The target is a PIN domain-containing protein from Gemmataceae.

Target sequence: MALYLLDTTTLTLLQRRHTRVTAAVVAHATDTLGVTTVNVEEVVGGWFALLRRAKTTTQEGQAAQALADAMGLLARFAVLPTTEAALDRFDRLVKLKLNVGKMDLKMAAVALEVGATVVTNNARDFARVPGLSWEDWAV

Starting minibinder: SEKRKIIEILLEAARNLAQMMRRYKGAPELDPLFRSIREFFVDALRDRGADDEDMERFERIMRQ

This is the structural model for those sequences.
Amino acid sequence: MALYLLDTTTLTLLQRRHTRVTAAVVAHATDTLGVTTVNVEEVVGGWFALLRRAKTTTQEGQAAQALADAMGLLARFAVLPTTEAALDRFDRLVKLKLNVGKMDLKMAAVALEVGATVVTNNARDFARVPGLSWEDWAV
Amino acid sequence: SEKRKIIEILLEAARNLAQMMRRYKGAPELDPLFRSIREFFVDALRDRGADDEDMERFERIMRQ
């Protein structure tokens, strides 16, 4: 039984019903699939921002429906907090100056602390993190 | 009428938030996340003219 944490790129593909990502989720039914609070905030906050910026009723309805769908999808996964141990690791990763965004480093820190594999369609950034296991389920 | 449709979609999304919250009842480390998302919902509902009855429906969903 393995632990996988789905990042925002993978969650976006899954919400759009990407064939390979969807099949991979099904294939890992006996594993634990999770998301971090950082990724939940990013996904949900993004849809609320789009809703706020909508200029037409059509855009507003589309953003509201996407938010509803995302909430339903996220409810199906384990949600992992950024623990004190993960924050300590995040601080150490920042000091390495890896040229990786802070949200990705926070997710990586959680993954390293719990022994999880990060699932991402943006492997370039995560490949820079020492010791991190990652996979791309879209390929 | 169009604003009404958006309010109903937002209430549907709130039911999904409530489902997540029930799953983590008794896990206070996630309370800040749920509080943040709840505040987003309140703002979005009020921005679309949700009245007191709408907000009471939202609160009932959150208390489930």
């Amino acid at each position: 039984m393995a632990l996988y944490l789905l990042d925002t790129t993978t969650l976006t593909l899954l919400q759009r019903r990407h064939t390979r990502v969807t099949a991979a989720v099904v294939a890992h039914a006996t594993d634990t699939l999770g998301v971090t609070t950082v990724n939940v905030e990013e996904v949900v906050g993004g849809w609320f921002a789009l809703l706020r910026r909508a200029k037409t009723t059509t855009q507003e309805g589309q953003a509201a429906q996407a938010l509803a769908d995302a909430m339903g999808l996220l409810a199906r996964f384990a949600v992992l907090p950024t623990t004190e141990a993960a924050l300590d690791r995040f601080d150490r990763l920042v000091k390495l100056k890896l040229n990786v965004g802070k949200m990705d480093l926070k997710m990586a820190a959680v993954a390293l602390e719990v022994g999880a594999t990060v699932v991402t369609n943006n492997a370039r950034d995560f490949a820079r993190v020492p010791g991190l296991s990652w996979e791309d389920w879209a390929v | 009428s169009e604003k009404r449709k958006i309010i109903e979609i937002l209430l549907e999304a709130a039911r999904n938030l409530a489902q997540m919250m029930r799953r983590y009842k008794g896990a206070p480390e996630l309370d800040p996340l749920f509080r943040s998302i709840r505040e987003f919902f309140v703002d979005a509902l009020r921005d679309r003219g949700a009245d007191d009855e709408d907000m009471e429906r939202f609160e009932r969903i959150m208390r489930q």

Nothing here was measured: the structures are computed, and every reported effect rests on a prediction of the interface.

## Candidate 1

The starting design was the first template, meaning the best binder so far. M20I replaced its Met20, which lay against target Leu74 and Ala75. Predicted binding was flat against the template. Isoleucine kept both contacts, suggesting that this nonpolar patch accepted either side chain.

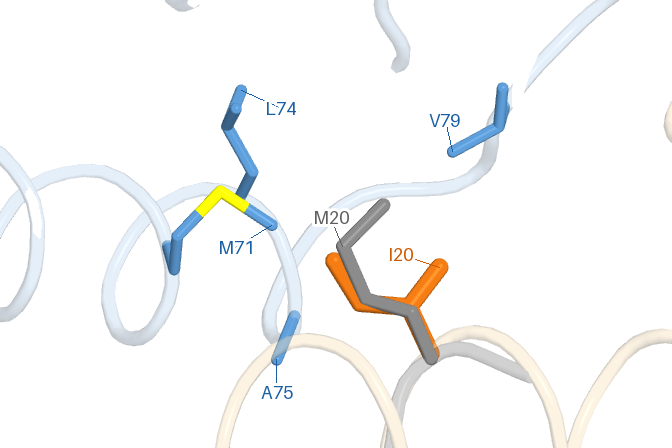
M20I near target Leu74 and Ala75, with the old side chain gray, the new one orange and target residues blue. The close-ups each come from a single predicted structure, whose polar contacts are dashed; the discussion ignores those that don't recur across predictions.

## Candidate 2

I6K, Q19E and Y24M changed binder residues that respectively touched target Glu60, grazed Ala75 and hydrogen-bonded to the Val79 backbone. The predicted outcome was a wash. The binder shifted, bringing Lys6 to target Thr57 and Met24 to Val40, Leu74 and Val79. That added packing may have offset the lost hydrogen bond and binder Leu30's lost contacts.

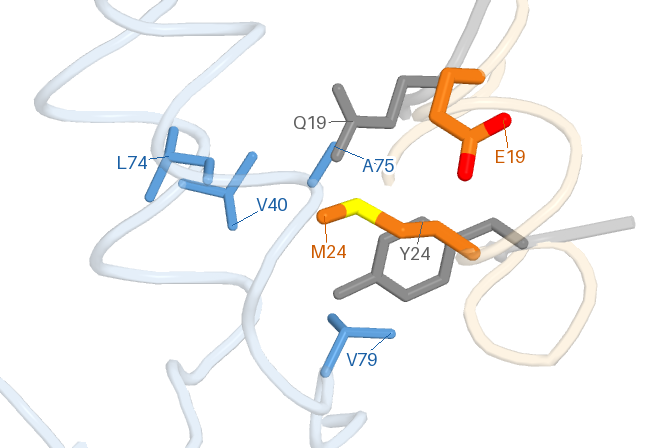
Y24M and Q19E near target Val40, Leu74, Ala75 and Val79, with the old binder laid onto the new pose.

## Candidate 3

Y24W enlarged the binder ring that bonded to target Val79. The model put binding on par with the template. Tryptophan lost the bond but touched target Ala78 as well as Val79, while binder Arg23 gained a bond to the Arg76 backbone, perhaps an even trade.

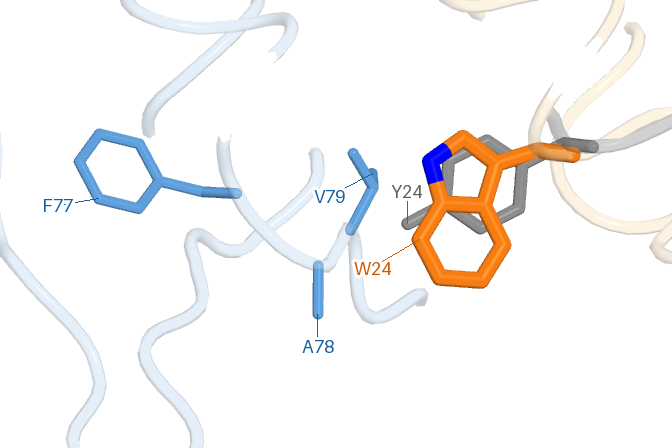
Y24W beside target Phe77, Ala78 and Val79.

## Candidate 4

M20W, Y24M and I37V altered the binder's contacts with target Leu74 and Ala75, Val79, and Val44, respectively. Predicted binding went down sharply. Trp20 traded Leu74 for Met71, Met24 made no hydrogen bond, and Val37 left Val44 and only grazed Phe48. Poorer nonpolar fit was a plausible cause, though no swap was isolated.

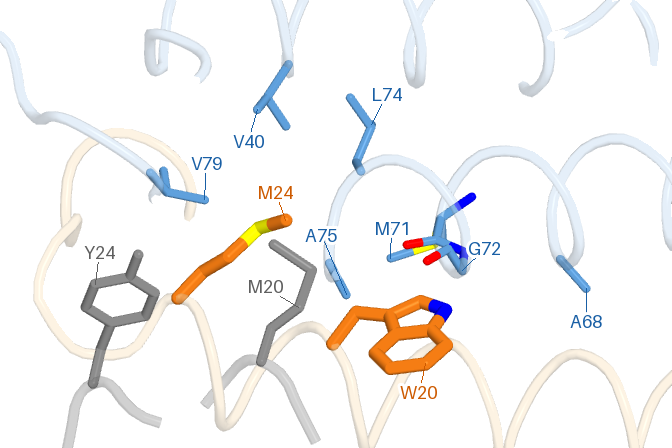
M20W and Y24M near target Met71, Leu74, Ala75 and Val79.

## Candidate 5

E29R reversed the charge of a binder residue resting on target Pro81. The predicted call was no difference. Arginine kept Pro81 and reached Thr83, so charge seemed to matter little at this edge.

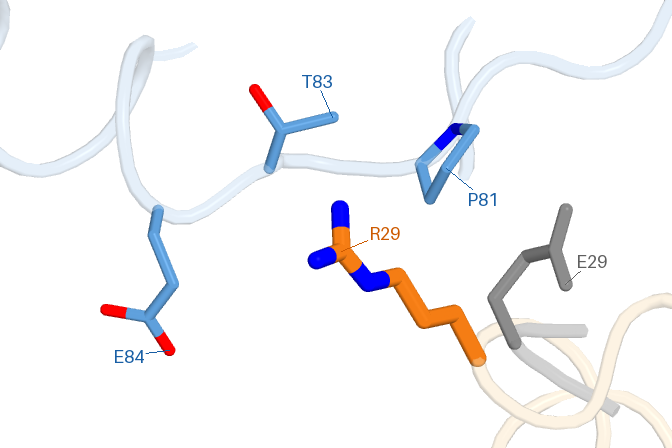
E29R near target Pro81, Thr83 and Glu84.

## Candidate 6

M20Q, L30S and L33F replaced binder Met20 on target Leu74 and Ala75, Leu30 on Val79 and Pro81, and Leu33 on Thr37, Val40 and Glu41. The modelled interface was much less stable. Phe33 kept its partners and Gln20 bonded to the Leu74 backbone, but Ser30 made no lasting contact and binder Tyr24 lost its bond. Putting two polar residues on a nonpolar surface may have been the cost.

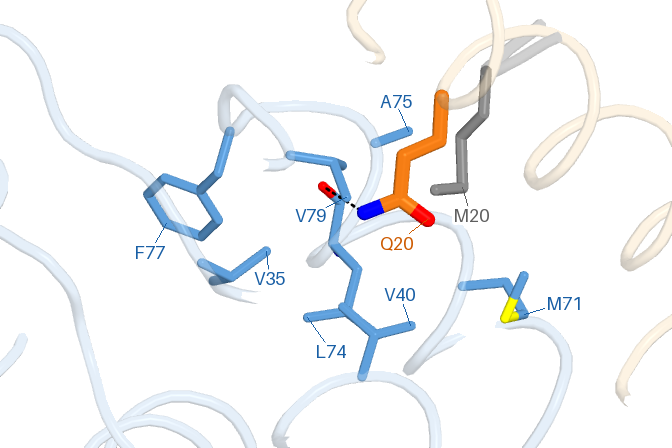
M20Q near target Leu74, Ala75 and Val79.

## Candidate 7

I9V, L17I and Y24M changed the binder residues on target Ala64, Met71 and Val79. Predicted binding fell relative to the template. Each position kept that partner, but the binder shifted, position 24 lost its hydrogen bond, and Glu29 and Leu30 left target Pro81. Loosening at that end may have contributed.

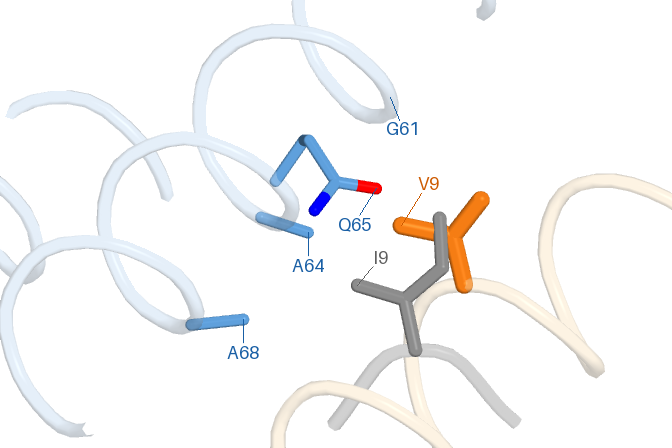
I9V near target Ala64 and Gln65.

## Candidate 8

L17V shortened the binder side chain on target Met71. The computed outcome was a loss. Valine still reached Met71, but binder Ile37 came away from target Val44. Leucine's shape probably helped seat the neighbouring helix too.

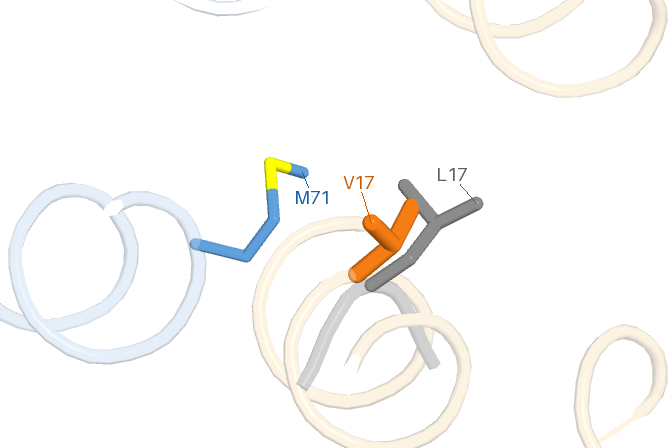
L17V beside target Met71.

## Candidate 9

I6H, A13I and Y24H replaced binder residues on target Glu60, Ala68 and Val79. The binder was predicted to be far looser than the template. His6 bonded to Glu60, His24 kept the Val79 bond, and Ile13 touched Leu67, Ala68 and Met71. However, binder Ile9 left target Ala64 and Asn16 lost its bond to the Ala68 backbone. The branched Ile13 may have propped the helix away.

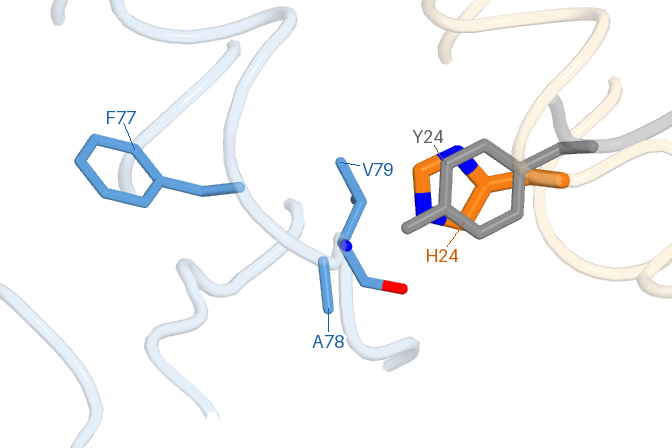
Y24H beside target Phe77, Ala78 and Val79.

## Candidate 10

N16D, L33Y and R48S changed binder Asn16, bonded to target Ala68; Leu33, on Thr37, Val40 and Glu41; and Arg48, which bonded to the Leu51 backbone and formed a salt bridge with Glu60. Modelled binding dropped steeply. The pose moved, and although Tyr33 bonded to Glu41, Asp16 and Ser48 hardly reached the target. Losing the arginine's polar anchors was one likely contributor.

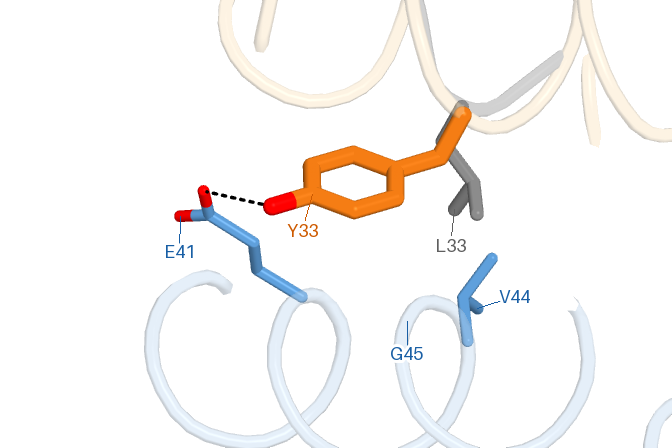
L33Y near target Glu41, Val44 and Gly45, with the old binder laid onto the new pose.

## Candidate 11

I37D put an acid where the binder met target Val44. The predicted call was much worse. Asp37 lay against target Phe48 instead, while binder Tyr24 lost its bond and Leu30 left Val79 and Pro81. A charge stripped of water among nonpolar residues is costly, which probably explained the disruption.

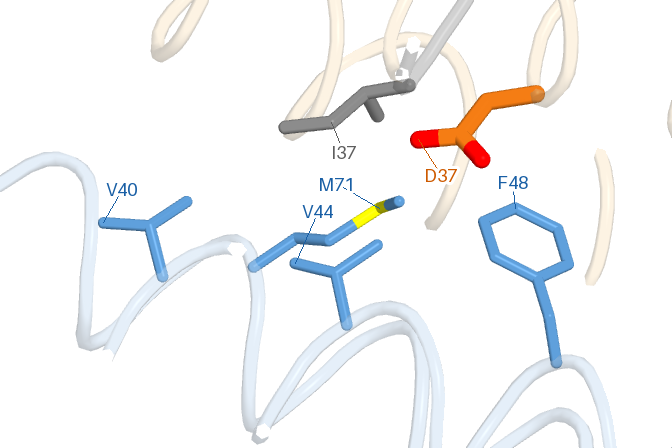
I37D among target Val40, Val44, Phe48 and Met71.

## Candidate 12

L17F, F41Y and A44F altered binder Leu17 on target Met71, Phe41 on Phe48 and Leu67, and Ala44 on Phe48. The predicted interface was far less stable. Phe17 kept Met71 and Phe44 spread onto Leu51 and Arg52, but Tyr41 lost Leu67 and binder Arg48 no longer lay against Leu51. The added bulk may have crowded the site.

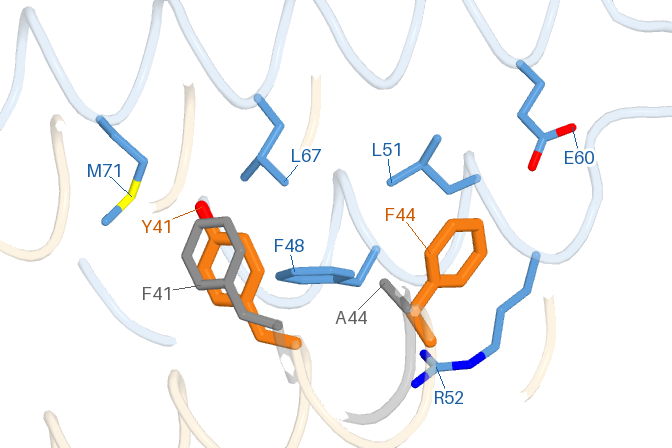
A44F and F41Y near target Phe48, Leu51, Arg52 and Leu67.

## Candidate 13

Y24H alone replaced the binder tyrosine bonded to target Val79. Predicted binding rose, and this became the template. Histidine kept the backbone bond and added Ala78. Binder Arg23 bonded to the target's Arg76 backbone and Phe41 reached Met71, though Asn16 lost its bond.

The compact polar ring seemed to suit this strand, combining the hydrogen bond with the Ala78 contact, whereas tyrosine and tryptophan each offered only one of them. Candidate 9's loss therefore probably involved its other swaps.

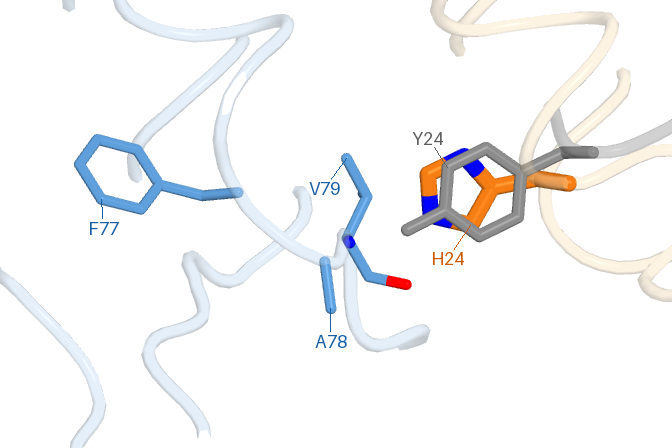
Y24H beside target Phe77, Ala78 and Val79.

## Candidate 14

K3N replaced a binder lysine that only brushed target Glu60. The predicted outcome against the His24 template was a wash. Asparagine made no persistent contact, consistent with a peripheral position.

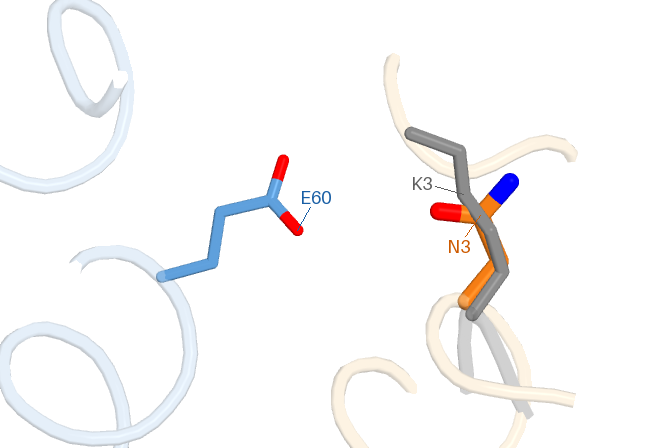
K3N near target Glu60.

## Candidate 15

A13L, F40Y and F41L changed binder Ala13 on target Ala68, Phe40 on Phe48, and Phe41 on Phe48 and Met71. Computed binding was level with the template. In a shifted pose, Leu13 added Leu67 and Tyr40 added Leu51 and Arg52, while Leu41 lost steady contact. These changes may have cancelled out.

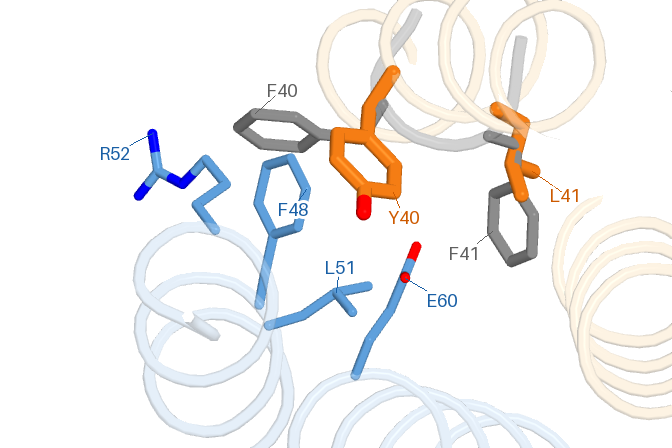
F40Y and F41L near target Phe48, Leu51 and Arg52, with the old binder laid onto the new pose.

## Candidate 16

A13G, N16G and F40Q replaced binder Ala13 on target Ala68, Asn16 on Met71 and Gly72, and Phe40 on Phe48. Predicted binding went up, and all three were carried into a new template. The glycines only skimmed the target, and Gln40 kept Phe48. Binder Ile6, Ile9 and Ile37 gained target Gly61, Gln65 and Met71, respectively, although Ile6 left Ala64. Trimming side chains may have let the helices settle closer, but no single swap could be credited.

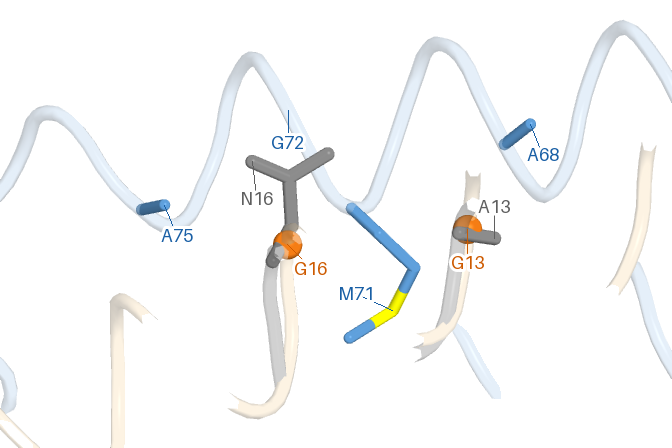
N16G and A13G facing target Ala68, Met71, Gly72 and Ala75.

## Candidate 17

G16I added a side chain where the binder skimmed target Met71 and Ala75. The predicted call was no difference. Ile16 met Met71 and Gly72, while binder Ile9 lost Gln65 and Arg23 changed backbone partners. Position 16 apparently did not need to be glycine.

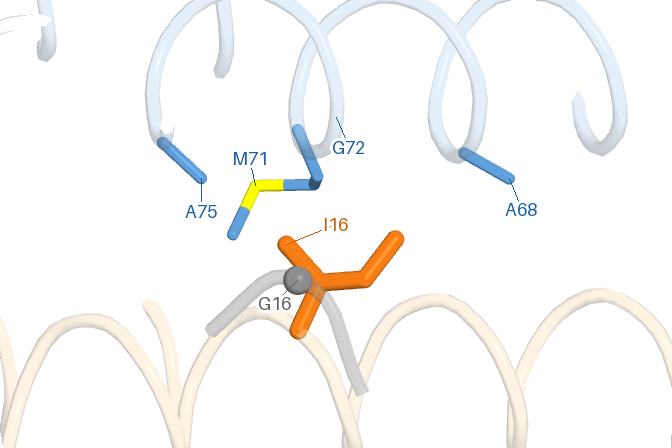
G16I facing target Met71, Gly72 and Ala75.

## Candidate 18

I9L, L17W and H24F changed binder Ile9 on target Ala64 and Gln65, Leu17 on Met71, and His24 on Ala78 and Val79. The modelled interface was less stable than the template's. Leu9 and Trp17 kept their partners. Phe24 touched Thr37, Val79 and Pro81, but its ring could not make the backbone bond, a possible cause alongside the bulk at position 17.

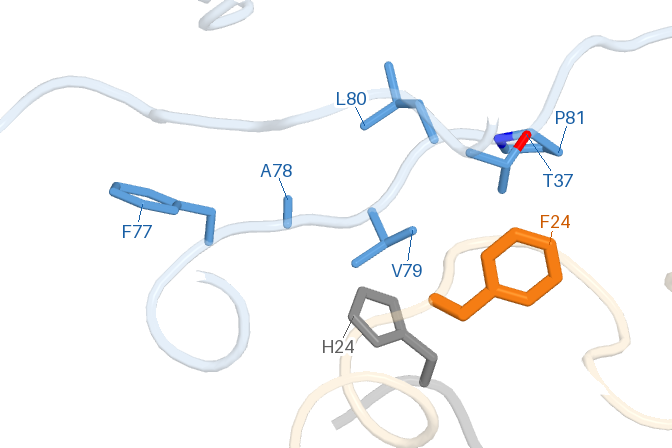
H24F near target Thr37, Val79 and Pro81.

## What the target favors

The best design was candidate 16, carrying A13G, N16G, Y24H and F40Q. It had a confidently modelled interface and was predicted to bind far better than the start.

Final sequence: SEKRKIIEILLEGARGLAQMMRRHKGAPELDPLFRSIREQFVDALRDRGADDEDMERFERIMRQ

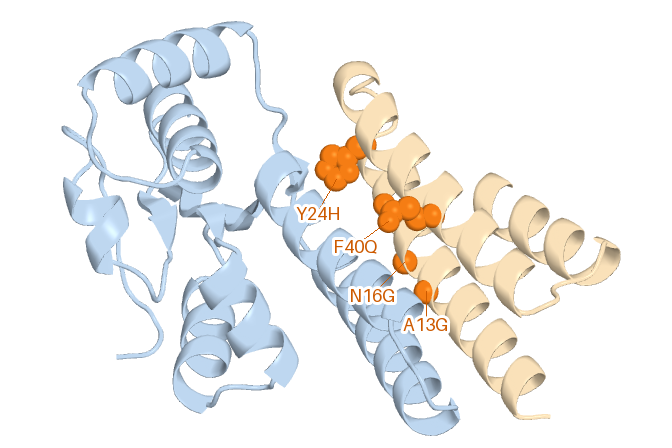
The final complex, with the target pale blue, the binder pale orange and side chains that differ from the start as orange spheres.

The predictions favored a nonpolar centre, with binder Leu17 on target Met71, Ile37 on Val44 and Met71, and methionine or isoleucine at position 20 on Leu74 and Ala75. Binder Ile6, Ile9, Leu30, Leu33 and Phe41 extended this surface, though none was tested alone.

At one end, the predictions favored histidine at binder position 24, bonded to the target's Val79 backbone with Arg23 bonding nearby. At the other, binder Arg48 held target Leu51 and Glu60, and the one candidate lacking it fared poorly. Glycines at binder positions 13 and 16 and glutamine at 40 were favored only as a set, while positions 3, 16 and 29 each tolerated a swap.

The clearest things to avoid were an acid at binder position 37 and valine at 17; every candidate that replaced Leu17 lost predicted binding. Polar residues at 20 and 30 together, and added bulk at 17, 41 and 44 together, were also suspect, though only from combined swaps.